The target is a YwqK family antitoxin from a Leptospira toxin-antitoxin system, possibly a single domain of the full protein.

Target sequence: MELSEDSNHFLLYQGKPLTGILVQKSPILLEIYETEFYKGVPHGRYTTKKENGTLMEERNVRYGQKHGKQISYFENGNLRQKSEFDNGKPIGESIDYFDNGQMATYQTFYDSGKPKVTKKWNKRGQIYLNHVFLETGESFGRPGSKLCDPIPEEEKNLP

Its site spans several strands and their neighboring loops, mixing aromatic and aliphatic side chains with charged ones. The binder is an 86-residue miniprotein.

Starting design: MPSGAAGLSFRMRRFAGRLQILVFDGPVLVVISLPEDRRDDPRPDERYRLILAYLAELEPRVAGDPELRERLERIERIVRAIYAER

The predicted pose of the binder on its target:
Amino acid sequence: MELSEDSNHFLLYQGKPLTGILVQKSPILLEIYETEFYKGVPHGRYTTKKENGTLMEERNVRYGQKHGKQISYFENGNLRQKSEFDNGKPIGESIDYFDNGQMATYQTFYDSGKPKVTKKWNKRGQIYLNHVFLETGESFGRPGSKLCDPIPEEEKNLP
Amino acid sequence: MPSGAAGLSFRMRRFAGRLQILVFDGPVLVVISLPEDRRDDPRPDERYRLILAYLAELEPRVAGDPELRERLERIERIVRAIYAER
């Protein structure tokens, strides 16, 4: 396989920008990477699997930027993390889990991509961080001691 | 592609918050794909250990080539910056 890069860092196969799926192995990490390319840039799906077939992560990219769902797994197959991006900007919900399936971190974002709500739990399911950020980046609230944070507008309107 | 000592060369590329390190070792290509943020690594401690061990194995092979040695040292600094616990 003849892979190279041009002066603009586009991935070339036999002198032409790659469109297709690049499969790469890491014999050091015992991993297999699959990356979709369009005209020399990562575009589409990206996965990492262990050589034994275990899926470790599946992500989506658009012209080299995070775009769409980003998902990773623990070795036991349980969901480790999920989030969503709009062309590099986090949107919707970002959730991390413990390996037992319990939620560890929950985060939402303003339209600007700045964090809005951040919650964290320990493995016993006890919340120890619950912050609400103003869109200016200033945060309010403390774990378990003070809950004077403004209620986010979307929580006020939930049924 | 022209090789450094013993057919060894390094390339790096970035996309979507990831860093790929490509180690060309004669006819063999070793790929190391890591996130730029340790928190996005599904097995950070194991990967860090394996990567550092591999880079240490390469160190004597580049000792006589100042350009390759500098590239390897830069790669090691980047890996340590991503994975060192904070």

All structures and binding outcomes here are computed, and none has been measured. Each trial mutates the working design, meaning the best one so far.

## Trial 1

Problem: Binder loop residue A16 rests against the target's V61 and K66 and forms a backbone hydrogen bond with G64. What does A16->T do to the interaction?

Solution: It is predicted to loosen it greatly. Threonine only grazes V61 and G64, and binder D40 loses its salt bridge to target K66. A branched side chain probably crowds this close approach. A16 stays.

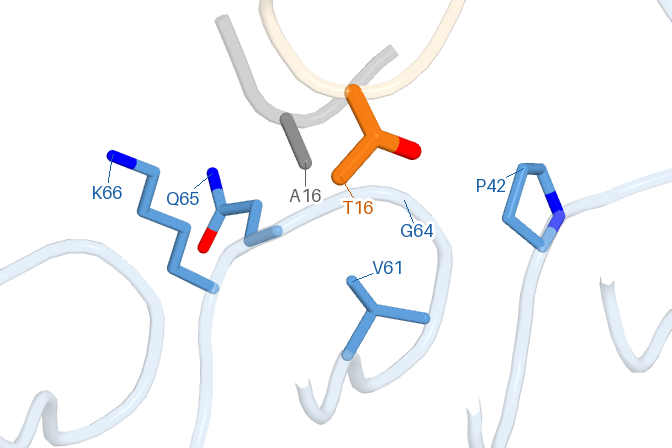
A16->T beside target V61, G64 and K66, with the old side chain gray, the new one orange and target residues blue. The close-ups each come from a single predicted structure, whose polar contacts are dashed; some don't hold up in repeat predictions, and the text doesn't count them.

## Trial 2

Problem: Q20, on the binder's second strand, hydrogen-bonds to target Q24. Would Q20->H hurt how the binder sticks?

Solution: No, it should help. Histidine lightly brushes target Q24, T35 and Y46, while binder P42 and R47 both gain contact with target E57. The ring may suit this partly aromatic surface, though its faint contacts hardly explain the gain. H20 joins the working design.

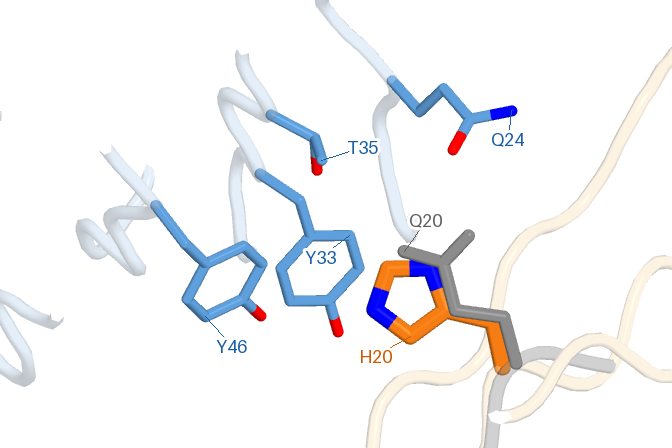
Q20->H with target Q24, Y33, T35 and Y46.

## Trial 3

Problem: Binder A16 now touches target V61, Q65 and K66 and keeps its backbone bond to G64. Is A16->V likely to harm binding?

Solution: Yes, the predicted harm is large. Valine lies against target Y46 and R59 instead, and the G64 bond disappears. Since valine is nonpolar but shaped like threonine, bulk is the likely trouble. A16 stays.

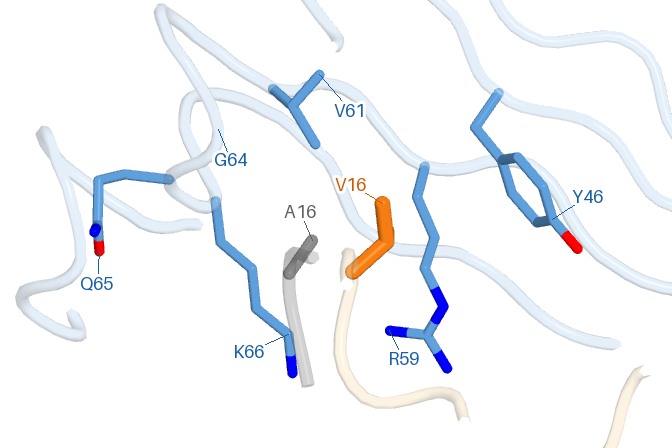
A16->V with target Y46, R59, V61, G64 and K66.

## Trial 4

Problem: V31, on the binder's third strand, contacts target Q24 and Y33, and its backbone bonds to S26. What would you expect of V31->L?

Solution: Probably weaker binding. Leucine keeps those contacts, but binder S33 loses its backbone bond to target Y33, and binder V30 slips from target P27 to I28. The longer side chain may nudge the strand out of position. The mutation is dropped.

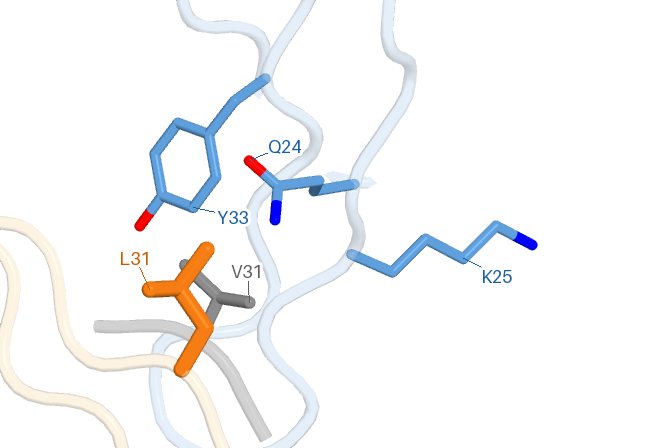
V31->L with target Q24, K25 and Y33.

## Trial 5

Problem: Binder A16 still sits against target V61, Q65 and K66, bonded to G64. What does A16->T do now that H20 is present?

Solution: The modelled interaction again loosens sharply. Threonine meets target P42 and V61 without the G64 bond, and binder F15 leaves target Y46. Every substitution tried here loses that bond, suggesting there is no room for branching. A16 stays.

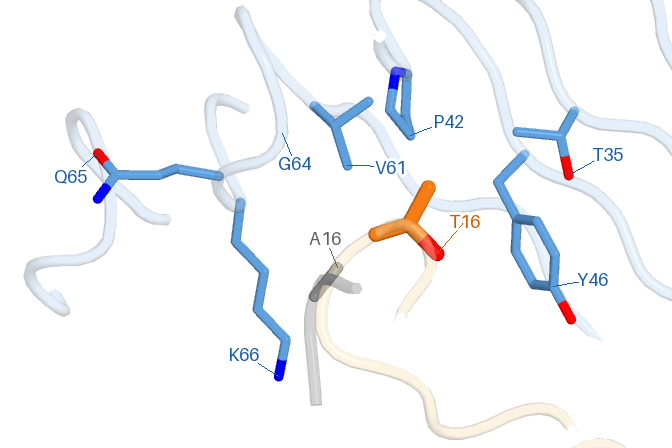
A16->T with target P42, Y46, V61, G64 and K66.

## Trial 6

Problem: Binder V31 lies against target Q24 and Y33, with a backbone bond to S26. Would V31->A hurt binding?

Solution: No, it is predicted to help. Alanine preserves these contacts and adds a backbone-to-backbone hydrogen bond with target K25. Taken with the leucine result, this suggests that a smaller side chain lets the strands draw closer. A31 is carried forward.

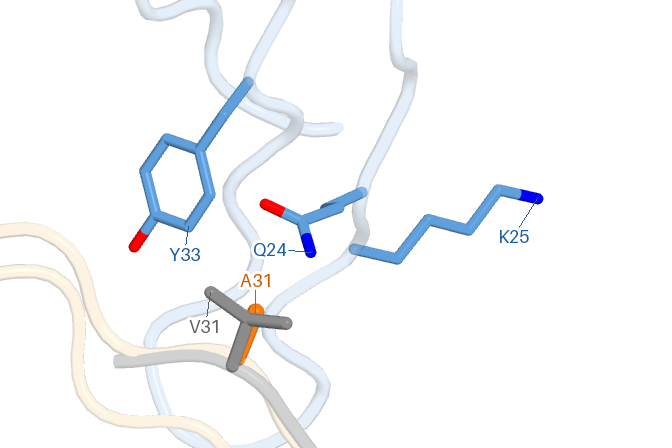
V31->A with target Q24, K25 and Y33.

## Trial 7

Problem: Binder loop residue R43 forms salt bridges with target E31 and E75 and bonds to the backbone of target L29, though it lies near K50. Is R43->E likely to be harmful?

Solution: Yes, likely harmful. Those attractions vanish, leaving glutamate close to the target's equally negative E75. This acidic patch appears to favor a positive partner. R43 stays.

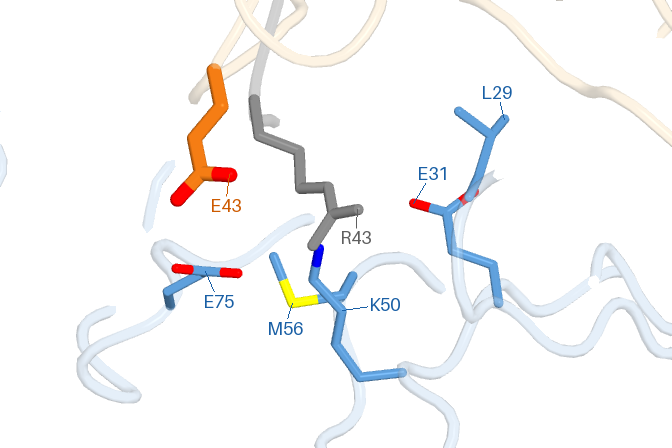
R43->E with target L29, E31, K50 and E75.

## Trial 8

Problem: The binder's P42, in the same loop, nestles against target M56 and E57. What effect, if any, would you expect from P42->E?

Solution: Binding is predicted to weaken greatly. Glutamate lies against target F74 and R80, near E75, and binder R39 loses its backbone bond to R80. Charge repulsion and the loss of proline's rigidity may both contribute. Proline stays.

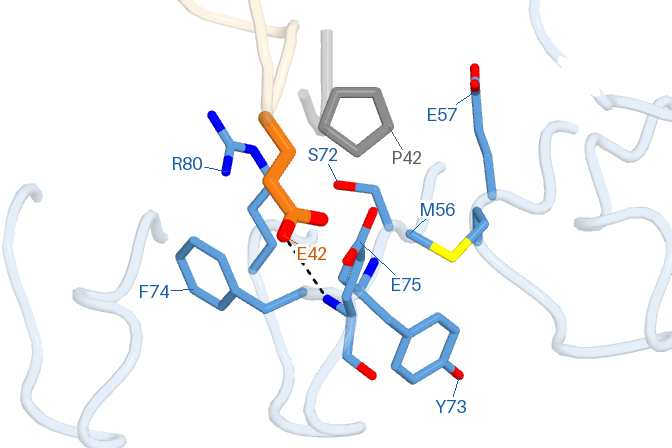
P42->E with target M56, E57, F74, E75 and R80.

## Trial 9

Problem: E73, on the binder's second helix, makes no lasting contact with the target. What does E73->D do to the interaction?

Solution: It loosens it greatly in the prediction. Aspartate makes no lasting contact either, although binder F15 and A16 lose touch with target V61 and K66, respectively. Aspartate suits helices less well than glutamate, but the contacts do not explain so large a change. E73 stays.

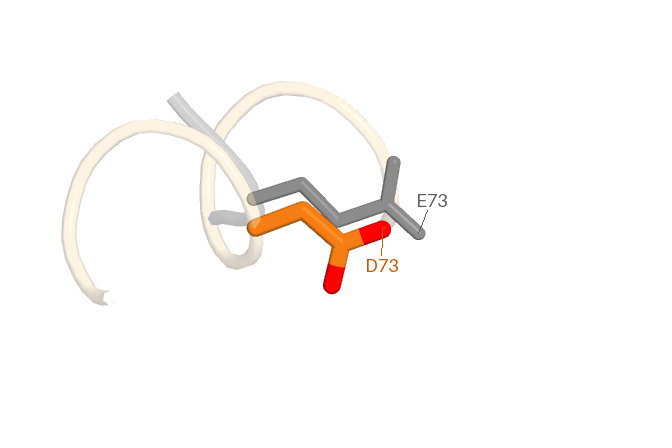
E73->D, with no target residue near enough to draw.

## Trial 10

Problem: Binder loop residue D40 forms a salt bridge with target K66, a hydrogen bond with Q81 and a backbone bond with R59. Would D40->Y hurt binding?

Solution: Yes, it is predicted to hurt badly. The variant cannot be placed reliably on the target, so its contacts are unknown. Losing a compact acid beside positive residues is a plausible cause. D40 stays.

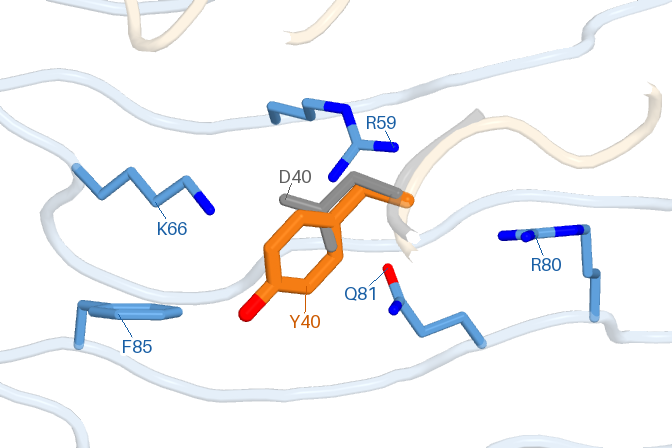
D40->Y laid onto the earlier design's pose, with target R59, K66, R80 and Q81.

## Trial 11

Problem: R11, on the binder's first strand, just reaches target E5. Is R11->E likely to be harmful?

Solution: Yes, likely very harmful. Glutamate puts a negative charge near E5, and binder A16 loses contact with target V61 and K66. Repulsion could be unsettling the strand and the loop that follows it. R11 stays.

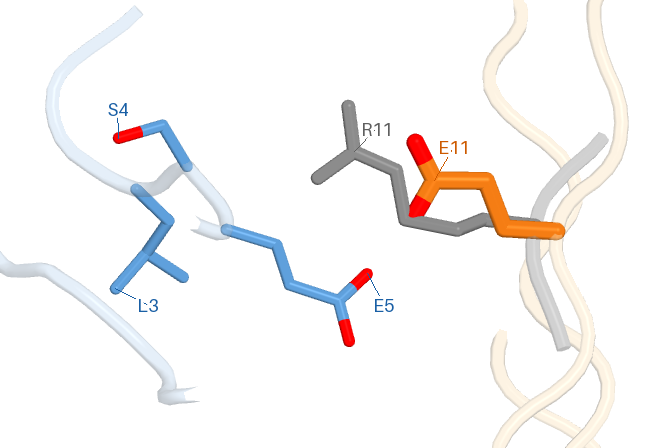
R11->E with target L3, S4 and E5.

## Trial 12

Problem: Binder D40 still engages target R59, K66 and Q81. What would you expect of D40->Q, which keeps a polar side chain?

Solution: Probably much weaker binding. Again, no trustworthy bound arrangement emerges. Glutamine and tyrosine are both neutral and larger than aspartate, so charge, size or both may matter. D40 stays.

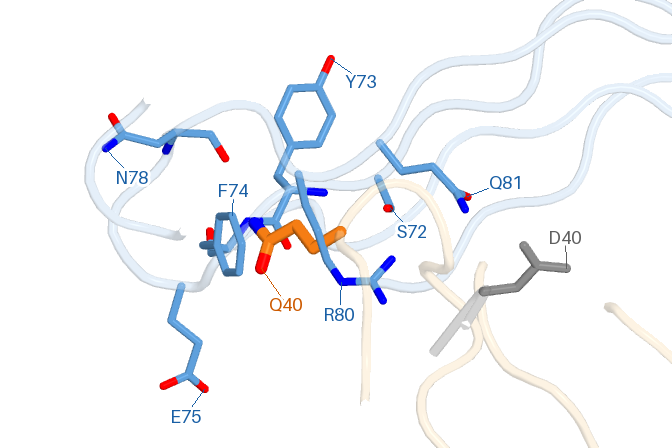
D40->Q laid onto the earlier design's pose, with target E75, R80 and Q81.

## Trial 13

Problem: Y54, on the binder's first helix, leans on target I28. What does Y54->L do to the interaction?

Solution: It is predicted to loosen it. Leucine still reaches I28, but binder I51 parts from target L29, and binder R47 loses its salt bridge to target E57. The broad ring may hold the helix better against this hydrophobic loop. Y54 stays.

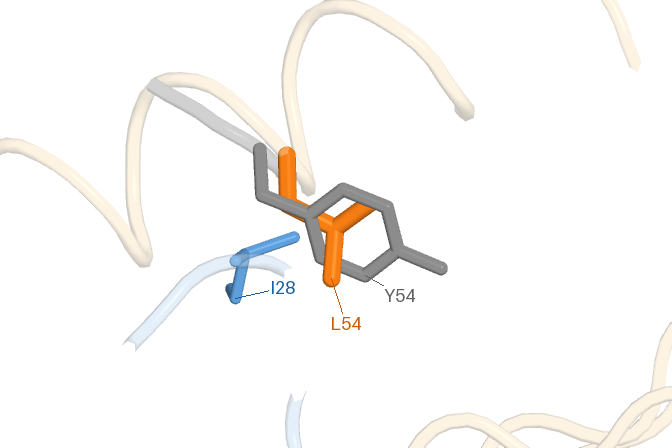
Y54->L with target I28.

## Trial 14

Problem: I32, on the binder's third strand, also touches target I28. Would I32->M hurt binding?

Solution: Yes, severely, according to the prediction. Methionine reaches both I28 and L29 of the target, but binder F15 and A16 lose contact with target V61. Branched isoleucine favors strands and may brace this one better than flexible methionine. I32 stays.

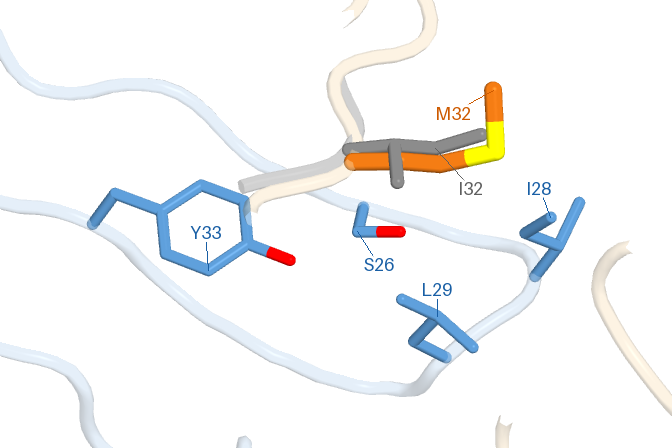
I32->M with target S26, I28, L29 and Y33.

## Trial 15

Problem: R18, on the binder's second strand, lies against and hydrogen-bonds to target Y46, and forms a salt bridge with E57 close to positive R59. Is R18->L likely to be harmful?

Solution: No, likely beneficial. Leucine settles against Y46 and R59, and binder A16 gains a backbone bond to R59. Replacing a repulsion with nonpolar contact apparently outweighs the lost polar bonds. L18 enters the working design.

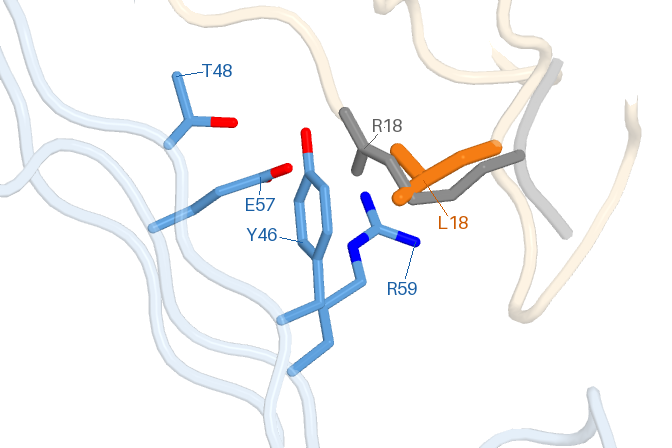
R18->L with target Y46, T48, E57 and R59.

## Trial 16

Problem: F15, on the binder's first strand, covers target T35, P42, Y46 and G64. What would you expect F15->L to do?

Solution: Probably weaken binding. Leucine keeps the other contacts but misses G64, and a new hydrogen bond from binder H20 to target Y46 does not make up the difference. The smaller side chain likely fills the patch less fully. F15 stays.

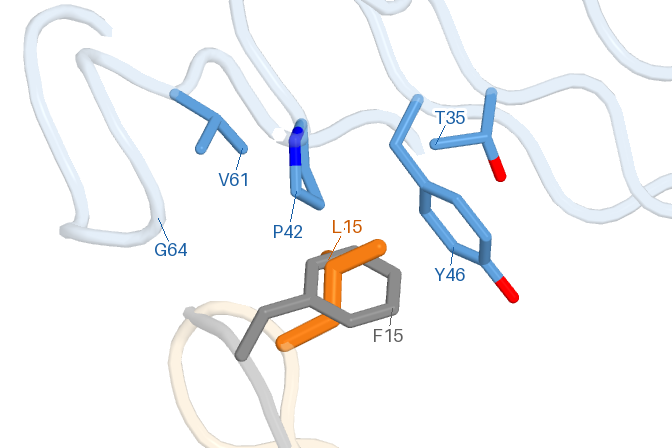
F15->L with target T35, P42, Y46, V61 and G64.

## Trial 17

Problem: With binder F15 still spanning target T35, P42, Y46 and G64, what does F15->M do to the interaction?

Solution: The computed interaction loosens. Methionine touches target P42 and Y46 but misses T35 and G64. Neither aliphatic replacement matches phenylalanine, which suggests that its wide, flat ring matters. F15 stays.

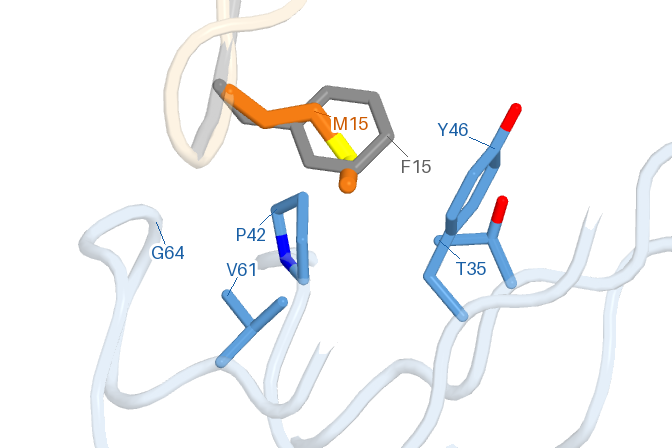
F15->M with target T35, P42, Y46, V61 and G64.

## What the target wants

The best design carries R18->L + Q20->H + V31->A. It is predicted to bind far better than the start, with a confidently modelled interface.

Final design: MPSGAAGLSFRMRRFAGLLHILVFDGPVLVAISLPEDRRDDPRPDERYRLILAYLAELEPRVAGDPELRERLERIERIVRAIYAER

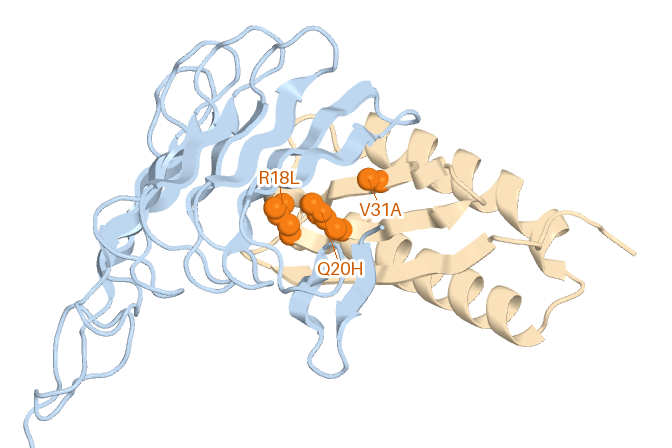
The final complex, with the target pale blue, the binder pale orange and the side chains at positions 18, 20 and 31 as orange spheres.

The predictions favor small side chains where the backbones meet: binder A16 at target G64, and binder A31 at target K25 and S26. Around target Y46 they favor an aromatic ring at binder position 15, nonpolar leucine at 18 and histidine at 20. The target's I28 and L29 loop suits hydrophobic partners, with binder I32 and Y54 preferred over the replacements tried.

In the binder's loop, the predictions favor aspartate at 40, which ends up bonded to target R80 and Q81, proline at 42, and a positive residue at 43 facing target E31 and E75.

They disfavor added bulk at binder positions 16 and 31, larger neutral residues at 40, a positive charge at 18 beside target R59, and acids at 11, 42 or 43 near the target's glutamates. They also favor keeping binder E73, a reminder that a conservative mutation away from the interface can still lower predicted binding.